# Side-chain swaps in a minibinder against ribosomal silencing factor RsfS

The target is ribosomal silencing factor RsfS from Bacteroidota.

Target sequence: MSEIISREKVTNLSEAIIFGIQEKKGKDICVLDLRHLENPSCDYFIICSGDSSTHVKAIAESVSEETRKLLNDKPWHIEGLENSEWILLDYVNIVVHVFLPHVRDFYNIEELWADAKIKVYQNIE

Starting binder sequence: MSEEEEEEYKEKKKEFREIIEEVLEEYDIEELSSSDIKEVYLKVIEKADKEMDKLAPFEIMEVYGELKEQ

The predicted pose of the binder on its target:
Amino acid sequence: MSEIISREKVTNLSEAIIFGIQEKKGKDICVLDLRHLENPSCDYFIICSGDSSTHVKAIAESVSEETRKLLNDKPWHIEGLENSEWILLDYVNIVVHVFLPHVRDFYNIEELWADAKIKVYQNIE
Amino acid sequence: MSEEEEEEYKEKKKEFREIIEEVLEEYDIEELSSSDIKEVYLKVIEKADKEMDKLAPFEIMEVYGELKEQ
Repeated sequence: MSEIISREKVTNLSEAIIFGIQEKKGKDICVLDLRHLENPSCDYFIICSGDSSTHVKAIAESVSEETRKLLNDKPWHIEGLENSEWILLDYVNIVVHVFLPHVRDFYNIEELWADAKIKVYQNIE
Repeated sequence: MSEEEEEEYKEKKKEFREIIEEVLEEYDIEELSSSDIKEVYLKVIEKADKEMDKLAPFEIMEVYGELKEQ
């Protein structure tokens, strides 16, 4: 179980993303480290949940805002904003997934990368 | 992102979605299960460019949703 990230401790993109998720109380934060897998297409997946489409969108916007403020970094592409049931932010080497819980449970994308090293972050509250 | 980079991405995405459609033809999309989705994912990444694997879960469900609406 990993700690809550404070602004002054942010030194890299993954920390800025997690900070942005935590700022909007994103839940069930999970980091999949893919770097040791054969020919990985990116370094990390960062996965979290929001309680509603409005919350999912707010989390995604916070991630984008905080990565820009803290590191001057912006996503290459964002997908899913229209319905906000599943938003994907593509930072090239890190892909962020923000889900509604039932969408996350149906896909269970963590199981697809079960060989990844997993780090889970504490929910705020 | 330049106009050229954006166009290349759209083209790669189009090719990727065509592969997804081809794989989904093997399945009854009206009764697709969570375990079926995992099979689709594995078949798609076997056929597609490796760089698209990171986007596969999202794109599979986008294509699936579009096909169900037809």

All structures and binding outcomes described here are computed predictions, and none comes from an experiment.

## Round 1: p.Ser34Gln

The swap p.Ser34Gln, in binder helix 2, is predicted to be neutral. Serine rests against target Phe106. The longer glutamine keeps that contact and adds hydrogen bonds to the backbone of target Asp105 and Phe106, with no evident benefit. The starting design remains the reference, the best design so far and the one on which each new swap is made.

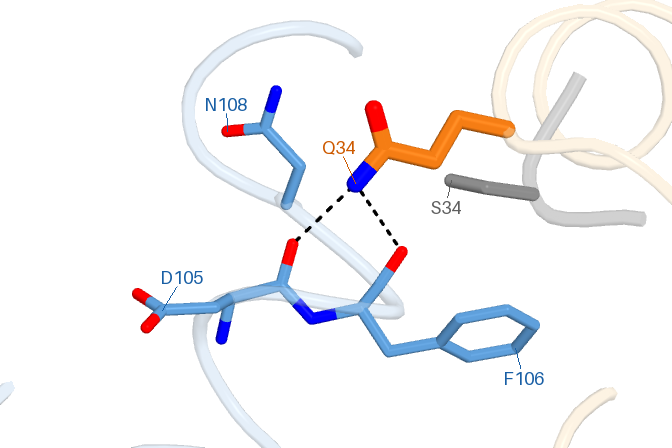
The p.Ser34Gln site, with the old side chain in gray, the new one in orange, and target Asp105, Phe106 and Asn108 in blue. Each close-up shows one of several predicted models, with close polar atoms joined by dashes; a bond that most other predictions lack is treated as absent in the text.

## Round 2: p.Lys54Val

In helix 3, p.Lys54Val is predicted to destabilize the complex and is dropped. Lysine lies along target Cys42, Phe45 and Val95, forms a salt bridge with Asp90, and hydrogen-bonds to the Val92 backbone and, through its own backbone, to Ser41. Valine still touches target Ser41, Cys42 and Val95 but loses the rest, probably for lack of length and charge.

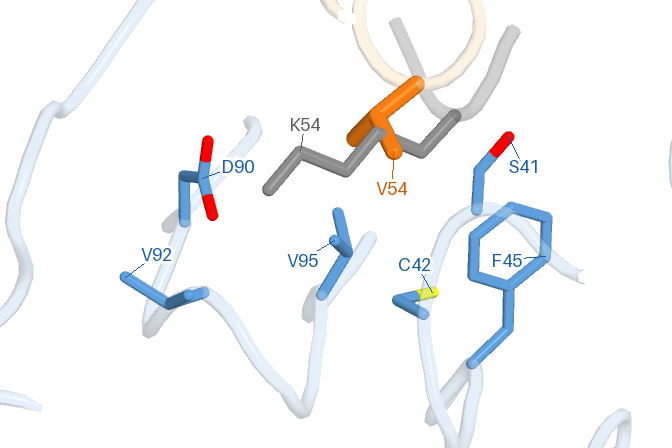
The p.Lys54Val swap among target Ser41, Cys42, Phe45, Asp90, Val92 and Val95.

## Round 3: p.Ser33Met and p.Ser34Trp

A variant pairing p.Ser33Met, in the loop before helix 2, with p.Ser34Trp comes out behind in the prediction. Met33 gives up a marginal contact with target Phe106, while Trp34 leaves that residue for target Tyr107, Asn108 and Leu112. Binder Ile37 also loses Phe106, and binder Lys38 loses its salt bridge to target Glu111. The bulky indole may disturb its neighbors, but the swaps cannot be judged separately. Neither is kept.

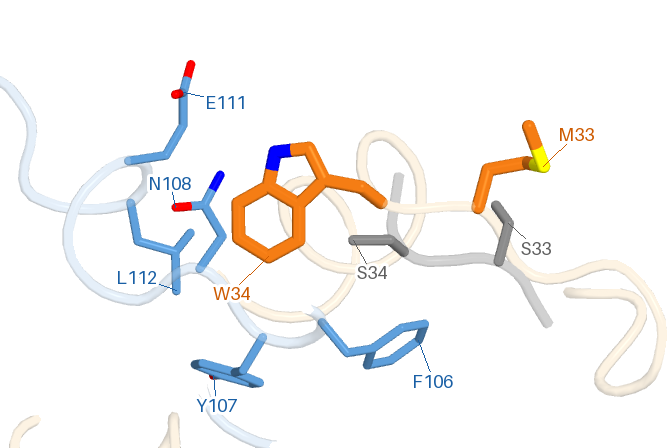
The p.Ser33Met and p.Ser34Trp swaps beside target Phe106, Tyr107, Asn108, Glu111 and Leu112.

## Round 4: p.Lys54Thr

The helix 3 swap p.Lys54Thr is predicted to be deleterious and is set aside. Like valine, threonine only touches target Ser41, Cys42 and Val95, and its hydroxyl replaces none of lysine's polar bonds. Both short residues also cost binder Leu55 its contact with target Leu88. Polarity alone seems a poor substitute for a long, positively charged side chain.

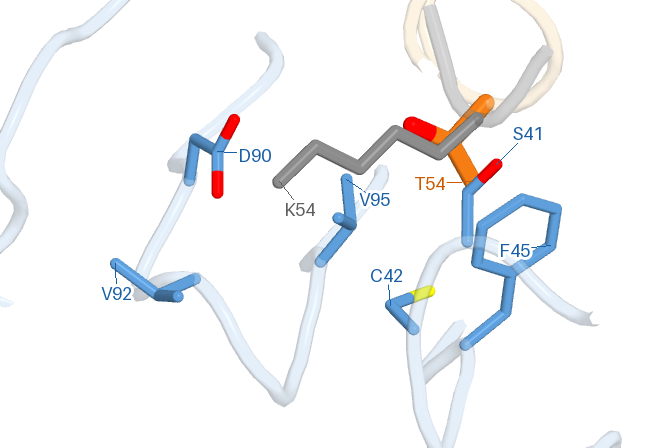
The p.Lys54Thr swap with target Ser41, Cys42, Phe45, Asp90, Val92 and Val95.

## Round 5: p.Lys50Ala and p.Phe58Glu

Together, p.Lys50Ala and p.Phe58Glu in helix 3 are predicted to destabilize the complex severely. In the reference, binder Lys50 touches target Asn39, and binder Phe58 covers target Glu79, Gly80, Trp86 and Leu88. The variant cannot be placed reliably, so its contacts are unknown. A carboxylate would plausibly suit neither this hydrophobic patch nor Glu79, though the alanine may also contribute. Both swaps are discarded.

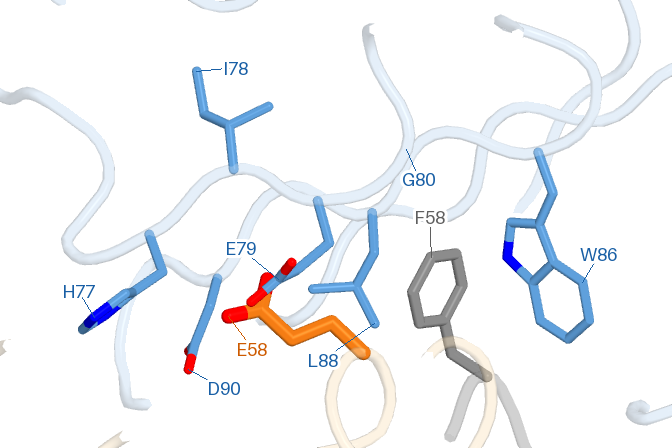
The p.Phe58Glu swap, with the variant laid onto the reference pose, near target Glu79, Gly80, Trp86 and Leu88.

## Round 6: p.Tyr41Phe

With p.Tyr41Phe in helix 2, the design falls behind in the prediction, and the reference stands. Tyrosine lies against target Leu112 and Trp113. Removing just its hydroxyl leaves the modelled binding mode uncertain, a result that those packing contacts do not explain.

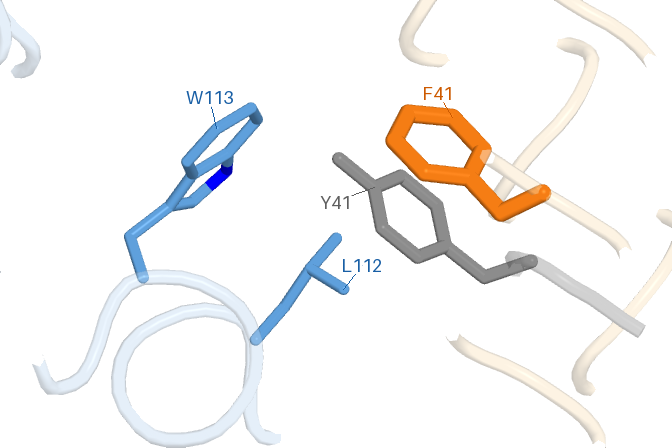
The p.Tyr41Phe swap next to target Leu112 and Trp113.

## Round 7: p.Tyr41Trp

At the same position, p.Tyr41Trp is predicted to stabilize the complex. Tryptophan meets the same target residues, Leu112 and Trp113, and its broader ring may cover them more fully. Binder Pro57 now reaches target Leu112 as well, and binder Tyr64 replaces binder Met61 against target Phe106. This variant becomes the reference.

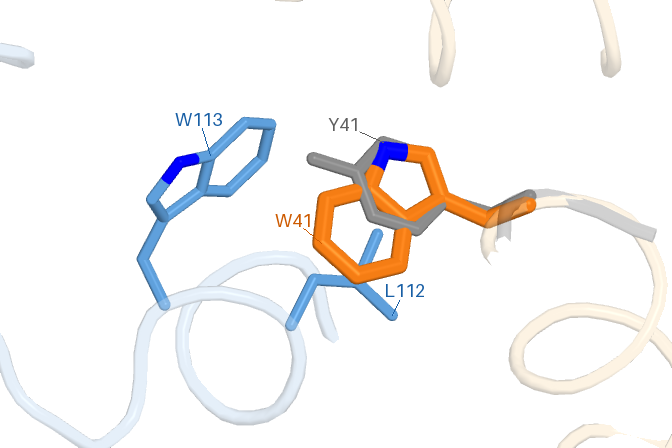
The p.Tyr41Trp swap next to target Leu112 and Trp113.

## Round 8: p.Lys50Glu and p.Phe58Leu

The helix 3 pair p.Lys50Glu and p.Phe58Leu comes out far behind in the prediction and is not retained. Glu50 leaves target Asn39 and only grazes Ser41, while Leu58 keeps target Glu79, Trp86 and Leu88 but misses Gly80. Between them, binder Lys54 detaches from target Ser41. The charge reversal, the lost aromatic surface or both could be responsible.

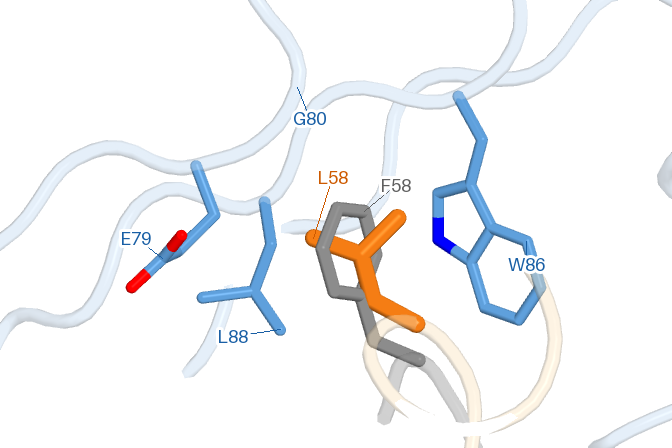
The p.Phe58Leu swap with target Glu79, Gly80, Trp86 and Leu88.

## Round 9: p.Pro57Leu and p.Glu62Gln

Combining p.Pro57Leu and p.Glu62Gln in helix 3 is predicted to be beneficial. Leucine keeps proline's contacts with target Trp86, Ile109 and Leu112 and exchanges Trp113 for Tyr107. Binder residue 62, previously without a stable partner, now brushes target Glu79. Leucine may fill the hydrophobic site better, and glutamine removes a negative charge near an acidic residue, but neither swap is tested alone. Both join Trp41 in the reference.

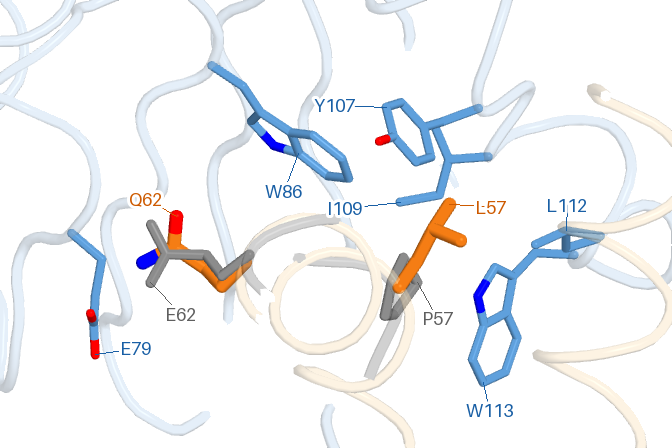
The p.Pro57Leu and p.Glu62Gln swaps with target Glu79, Trp86, Tyr107, Ile109, Leu112 and Trp113.

## Round 10: p.Ser34Gln

Repeated on the current reference, p.Ser34Gln is predicted to be strongly deleterious. Here serine already touches target Phe106 and hydrogen-bonds to its backbone. Glutamine does the same and also bonds to the backbone of target Asp105, so the contacts do not account for the loss. The contrast with round 1 suggests that a swap's effect depends on the surrounding design. Serine stays.

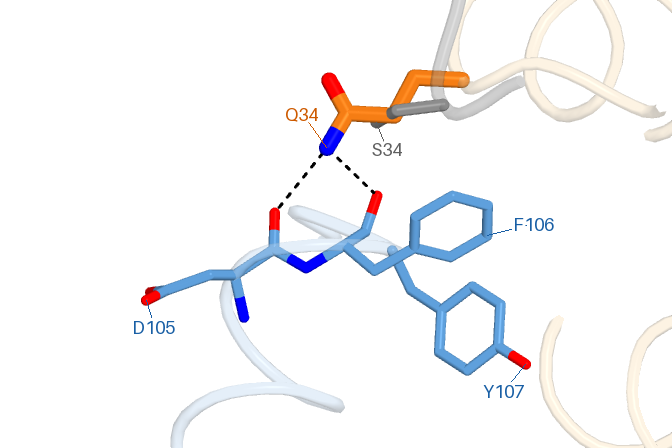
The p.Ser34Gln swap beside target Asp105, Phe106 and Tyr107.

## Round 11: p.Leu32Val

The loop swap p.Leu32Val leaves the prediction essentially level, and the reference is unchanged. Both side chains only skim target Phe106, consistent with a peripheral position. Binder Tyr64 gains contact with that ring, to no clear advantage.

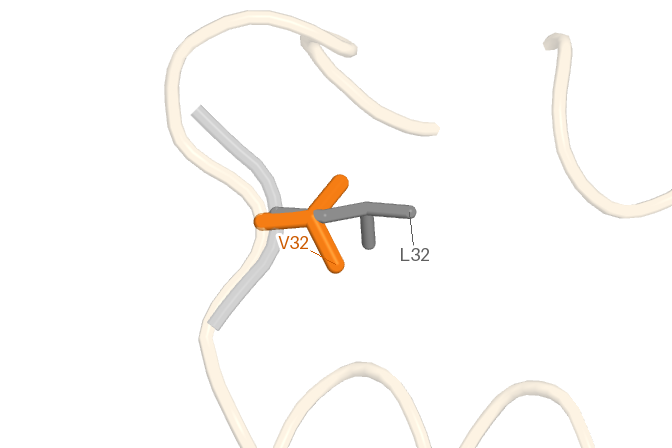
The p.Leu32Val swap, with no target residue near enough to be drawn.

## Round 12: p.Ile37Val

In helix 2, p.Ile37Val is predicted to destabilize the complex greatly. Isoleucine sits against target Phe106 and Tyr107, whereas valine, one carbon smaller, holds no lasting contact with the target. Binder Lys54 also loses target Ser41. Isoleucine's extra reach appears necessary to engage this aromatic pair, and it is retained.

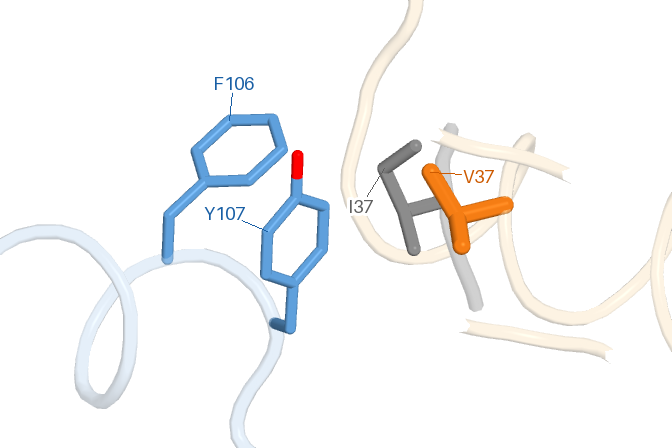
The p.Ile37Val swap facing target Phe106 and Tyr107.

## Round 13: p.Leu55Asn and p.Leu57Ile

Introducing p.Leu55Asn and p.Leu57Ile into helix 3 puts the design far behind in the prediction. Asn55 trades packing against target Leu88 for a hydrogen bond to target Asp90, while Ile57 keeps all of leucine's partners. The lost hydrophobic contact may matter, as may the lower helix propensity of both new residues. Neither is carried forward.

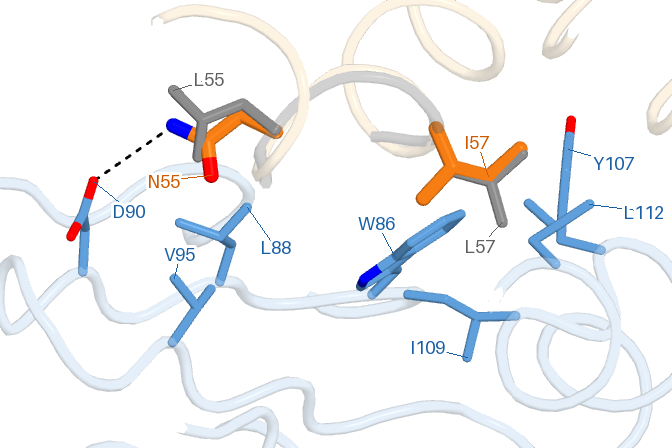
The p.Leu55Asn and p.Leu57Ile swaps among target Trp86, Leu88, Asp90, Tyr107, Ile109 and Leu112.

## Round 14: p.Met1Pro and p.Met61Pro

The swaps p.Met1Pro, at the binder's N terminus, and p.Met61Pro, in helix 3, are jointly predicted to be highly deleterious and are dropped. The prolines keep the methionines' target partners: Trp76 for residue 1, and Trp86 and Tyr107 for residue 61. Binder Lys54, however, loses target Ser41 and Cys42. Proline lacks a backbone amide hydrogen and may distort helix 3, although its effect there is not isolated.

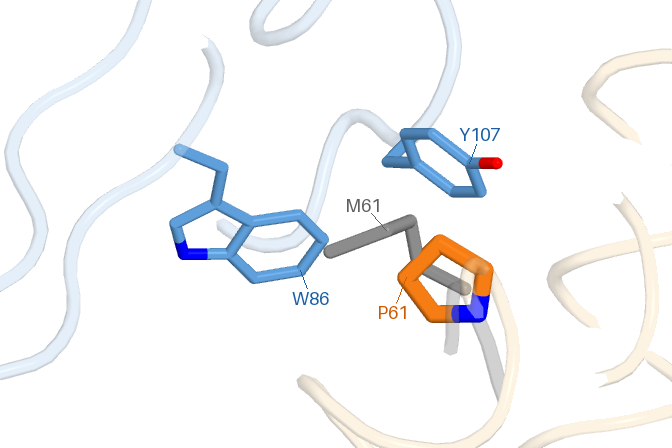
The p.Met61Pro swap beside target Trp86 and Tyr107.

## Round 15: p.Ser34Gln and p.Leu55Tyr

Pairing p.Ser34Gln in helix 2 with p.Leu55Tyr in helix 3 is predicted to be neutral, so the reference holds. Gln34 bonds to the backbone of target Asp105 and Phe106 but lacks serine's packing against the latter. Tyr55 preserves contact with target Leu88 while also touching and hydrogen-bonding to target Asp90. Because p.Ser34Gln alone falls far behind the same reference in round 10, tyrosine appears to compensate, perhaps by adding a polar bond without sacrificing packing.

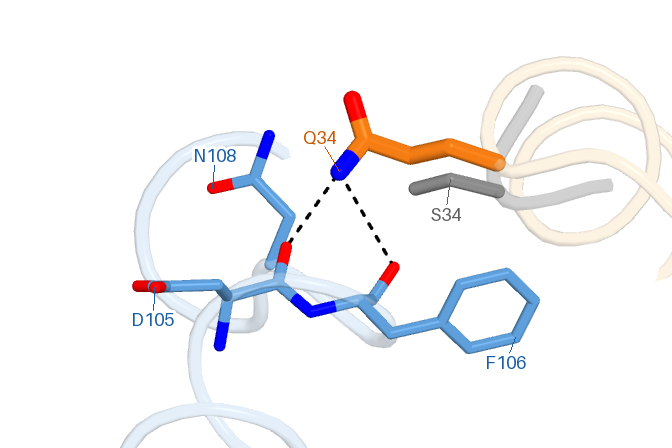
The p.Ser34Gln swap with target Asp105, Phe106 and Asn108.

## Round 16: p.Ser33Thr

For the loop swap p.Ser33Thr, the prediction is a large destabilization, and serine is kept. Either residue makes only glancing contact with target Phe106. Elsewhere, binder Ser34 stops packing against that residue and binder Lys54 loses target Ser41. The branched threonine may alter the loop's conformation and act indirectly.

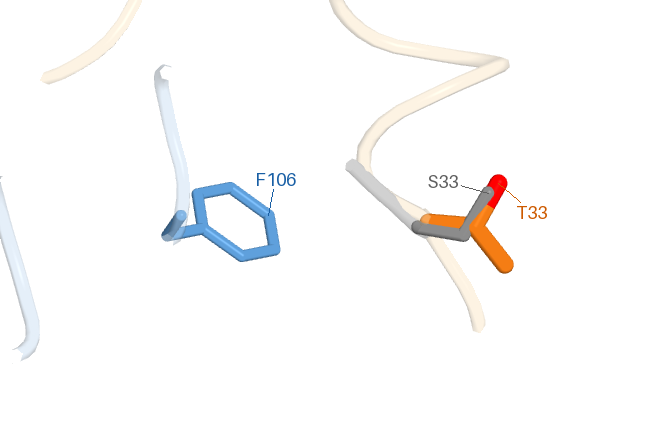
The p.Ser33Thr swap near target Phe106.

## Round 17: p.Ser33Tyr and p.Lys50Tyr

A variant carrying p.Ser33Tyr in the loop and p.Lys50Tyr in helix 3 comes out far behind in the prediction and is discarded. In the reference, Ser33 grazes target Phe106 and Lys50 rests on target Asn39. No dependable bound arrangement emerges with the tyrosines, so crowding at either site is only a possible explanation.

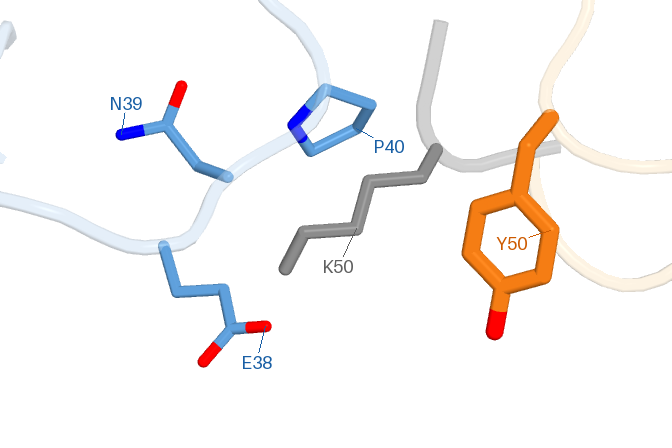
The p.Lys50Tyr swap near target Glu38, Asn39 and Pro40.

## Round 18: p.Gln62Val

In helix 3, p.Gln62Val is predicted to be severely deleterious. A faint contact with target Glu79 gives way to an equally faint one with target Tyr107. The binder shifts, and its Ser34 and Ile37 both lose target Phe106. A branched, nonpolar residue here may change how the helices settle on the target. Glutamine remains.

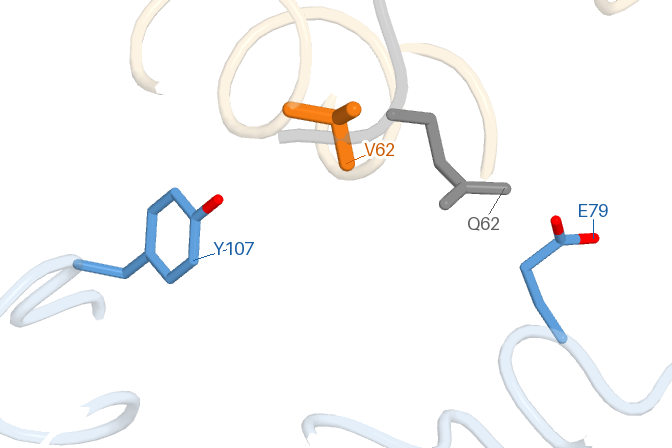
The p.Gln62Val swap with target Glu79 and Tyr107.

## Round 19: p.Tyr9Asn and p.Trp41Ile

Together, p.Tyr9Asn in helix 1 and p.Trp41Ile in helix 2 are predicted to destabilize the complex sharply, and neither is adopted. In the reference, Tyr9 lies against target His77 and hydrogen-bonds to target Glu79, while Trp41 covers target Leu112 and Trp113. The variant's placement is unreliable. Loss of either aromatic ring, or both, could explain the outcome.

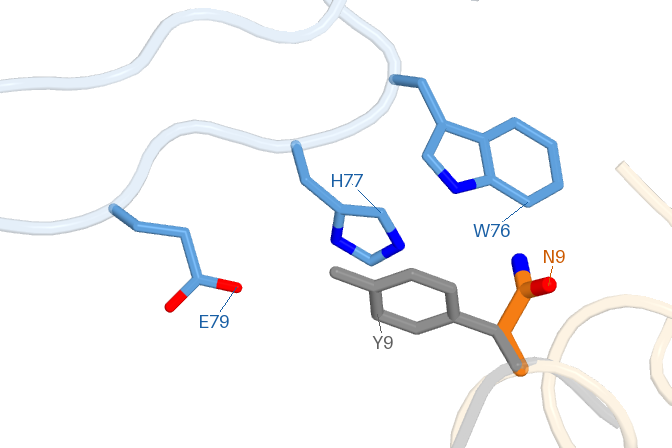
The p.Tyr9Asn swap, with the variant laid onto the reference pose, near target Trp76, His77 and Glu79.

## The design with p.Tyr41Trp, p.Pro57Leu and p.Glu62Gln

The best design overall is the reference established in round 9. It comes out far ahead of the starting design in the prediction, and its interface is modelled with confidence.

Final binder sequence: MSEEEEEEYKEKKKEFREIIEEVLEEYDIEELSSSDIKEVWLKVIEKADKEMDKLALFEIMQVYGELKEQ

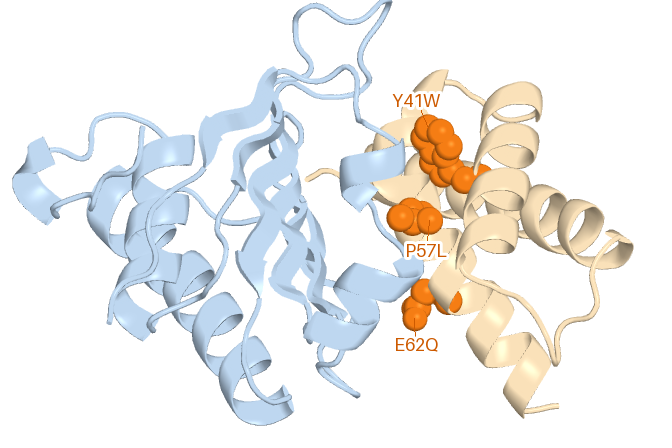
The whole final complex, with the target in pale blue, the binder in pale orange, and the side chains that differ from the start as orange spheres.

The predictions favor a binder whose helices 2 and 3 cover the hydrophobic surface of RsfS. On helix 2, they favor isoleucine at position 37 against target Phe106 and Tyr107, and tryptophan at 41 against target Leu112 and Trp113. On helix 3, the preferred design places Leu55, Leu57, Phe58 and Met61 over target Trp86, Leu88, Tyr107 and Ile109, although the evidence for these positions comes from paired swaps. Tyrosine at 55 is a promising alternative, seen only alongside Gln34.

Among polar positions, the predictions favor lysine at binder position 54, which combines a long nonpolar stem with a charge that reaches target Asp90. Small serines suit binder positions 33 and 34, and glutamine suits 62. The modelled salt bridges from binder Lys13 and Lys38 to target Glu79 and Glu111, respectively, are present in the final design but are not tested directly.

The predictions disfavor shorter side chains at binder positions 37 and 54, phenylalanine at 41, threonine at 33 and valine at 62. They also disfavor the combinations that remove the ring at 58, remove those at 9 and 41, or put proline at 61. An added hydrogen bond does not by itself bring a predicted gain, so the safer choices are those that preserve the hydrophobic packing and the contacts of binder Lys54.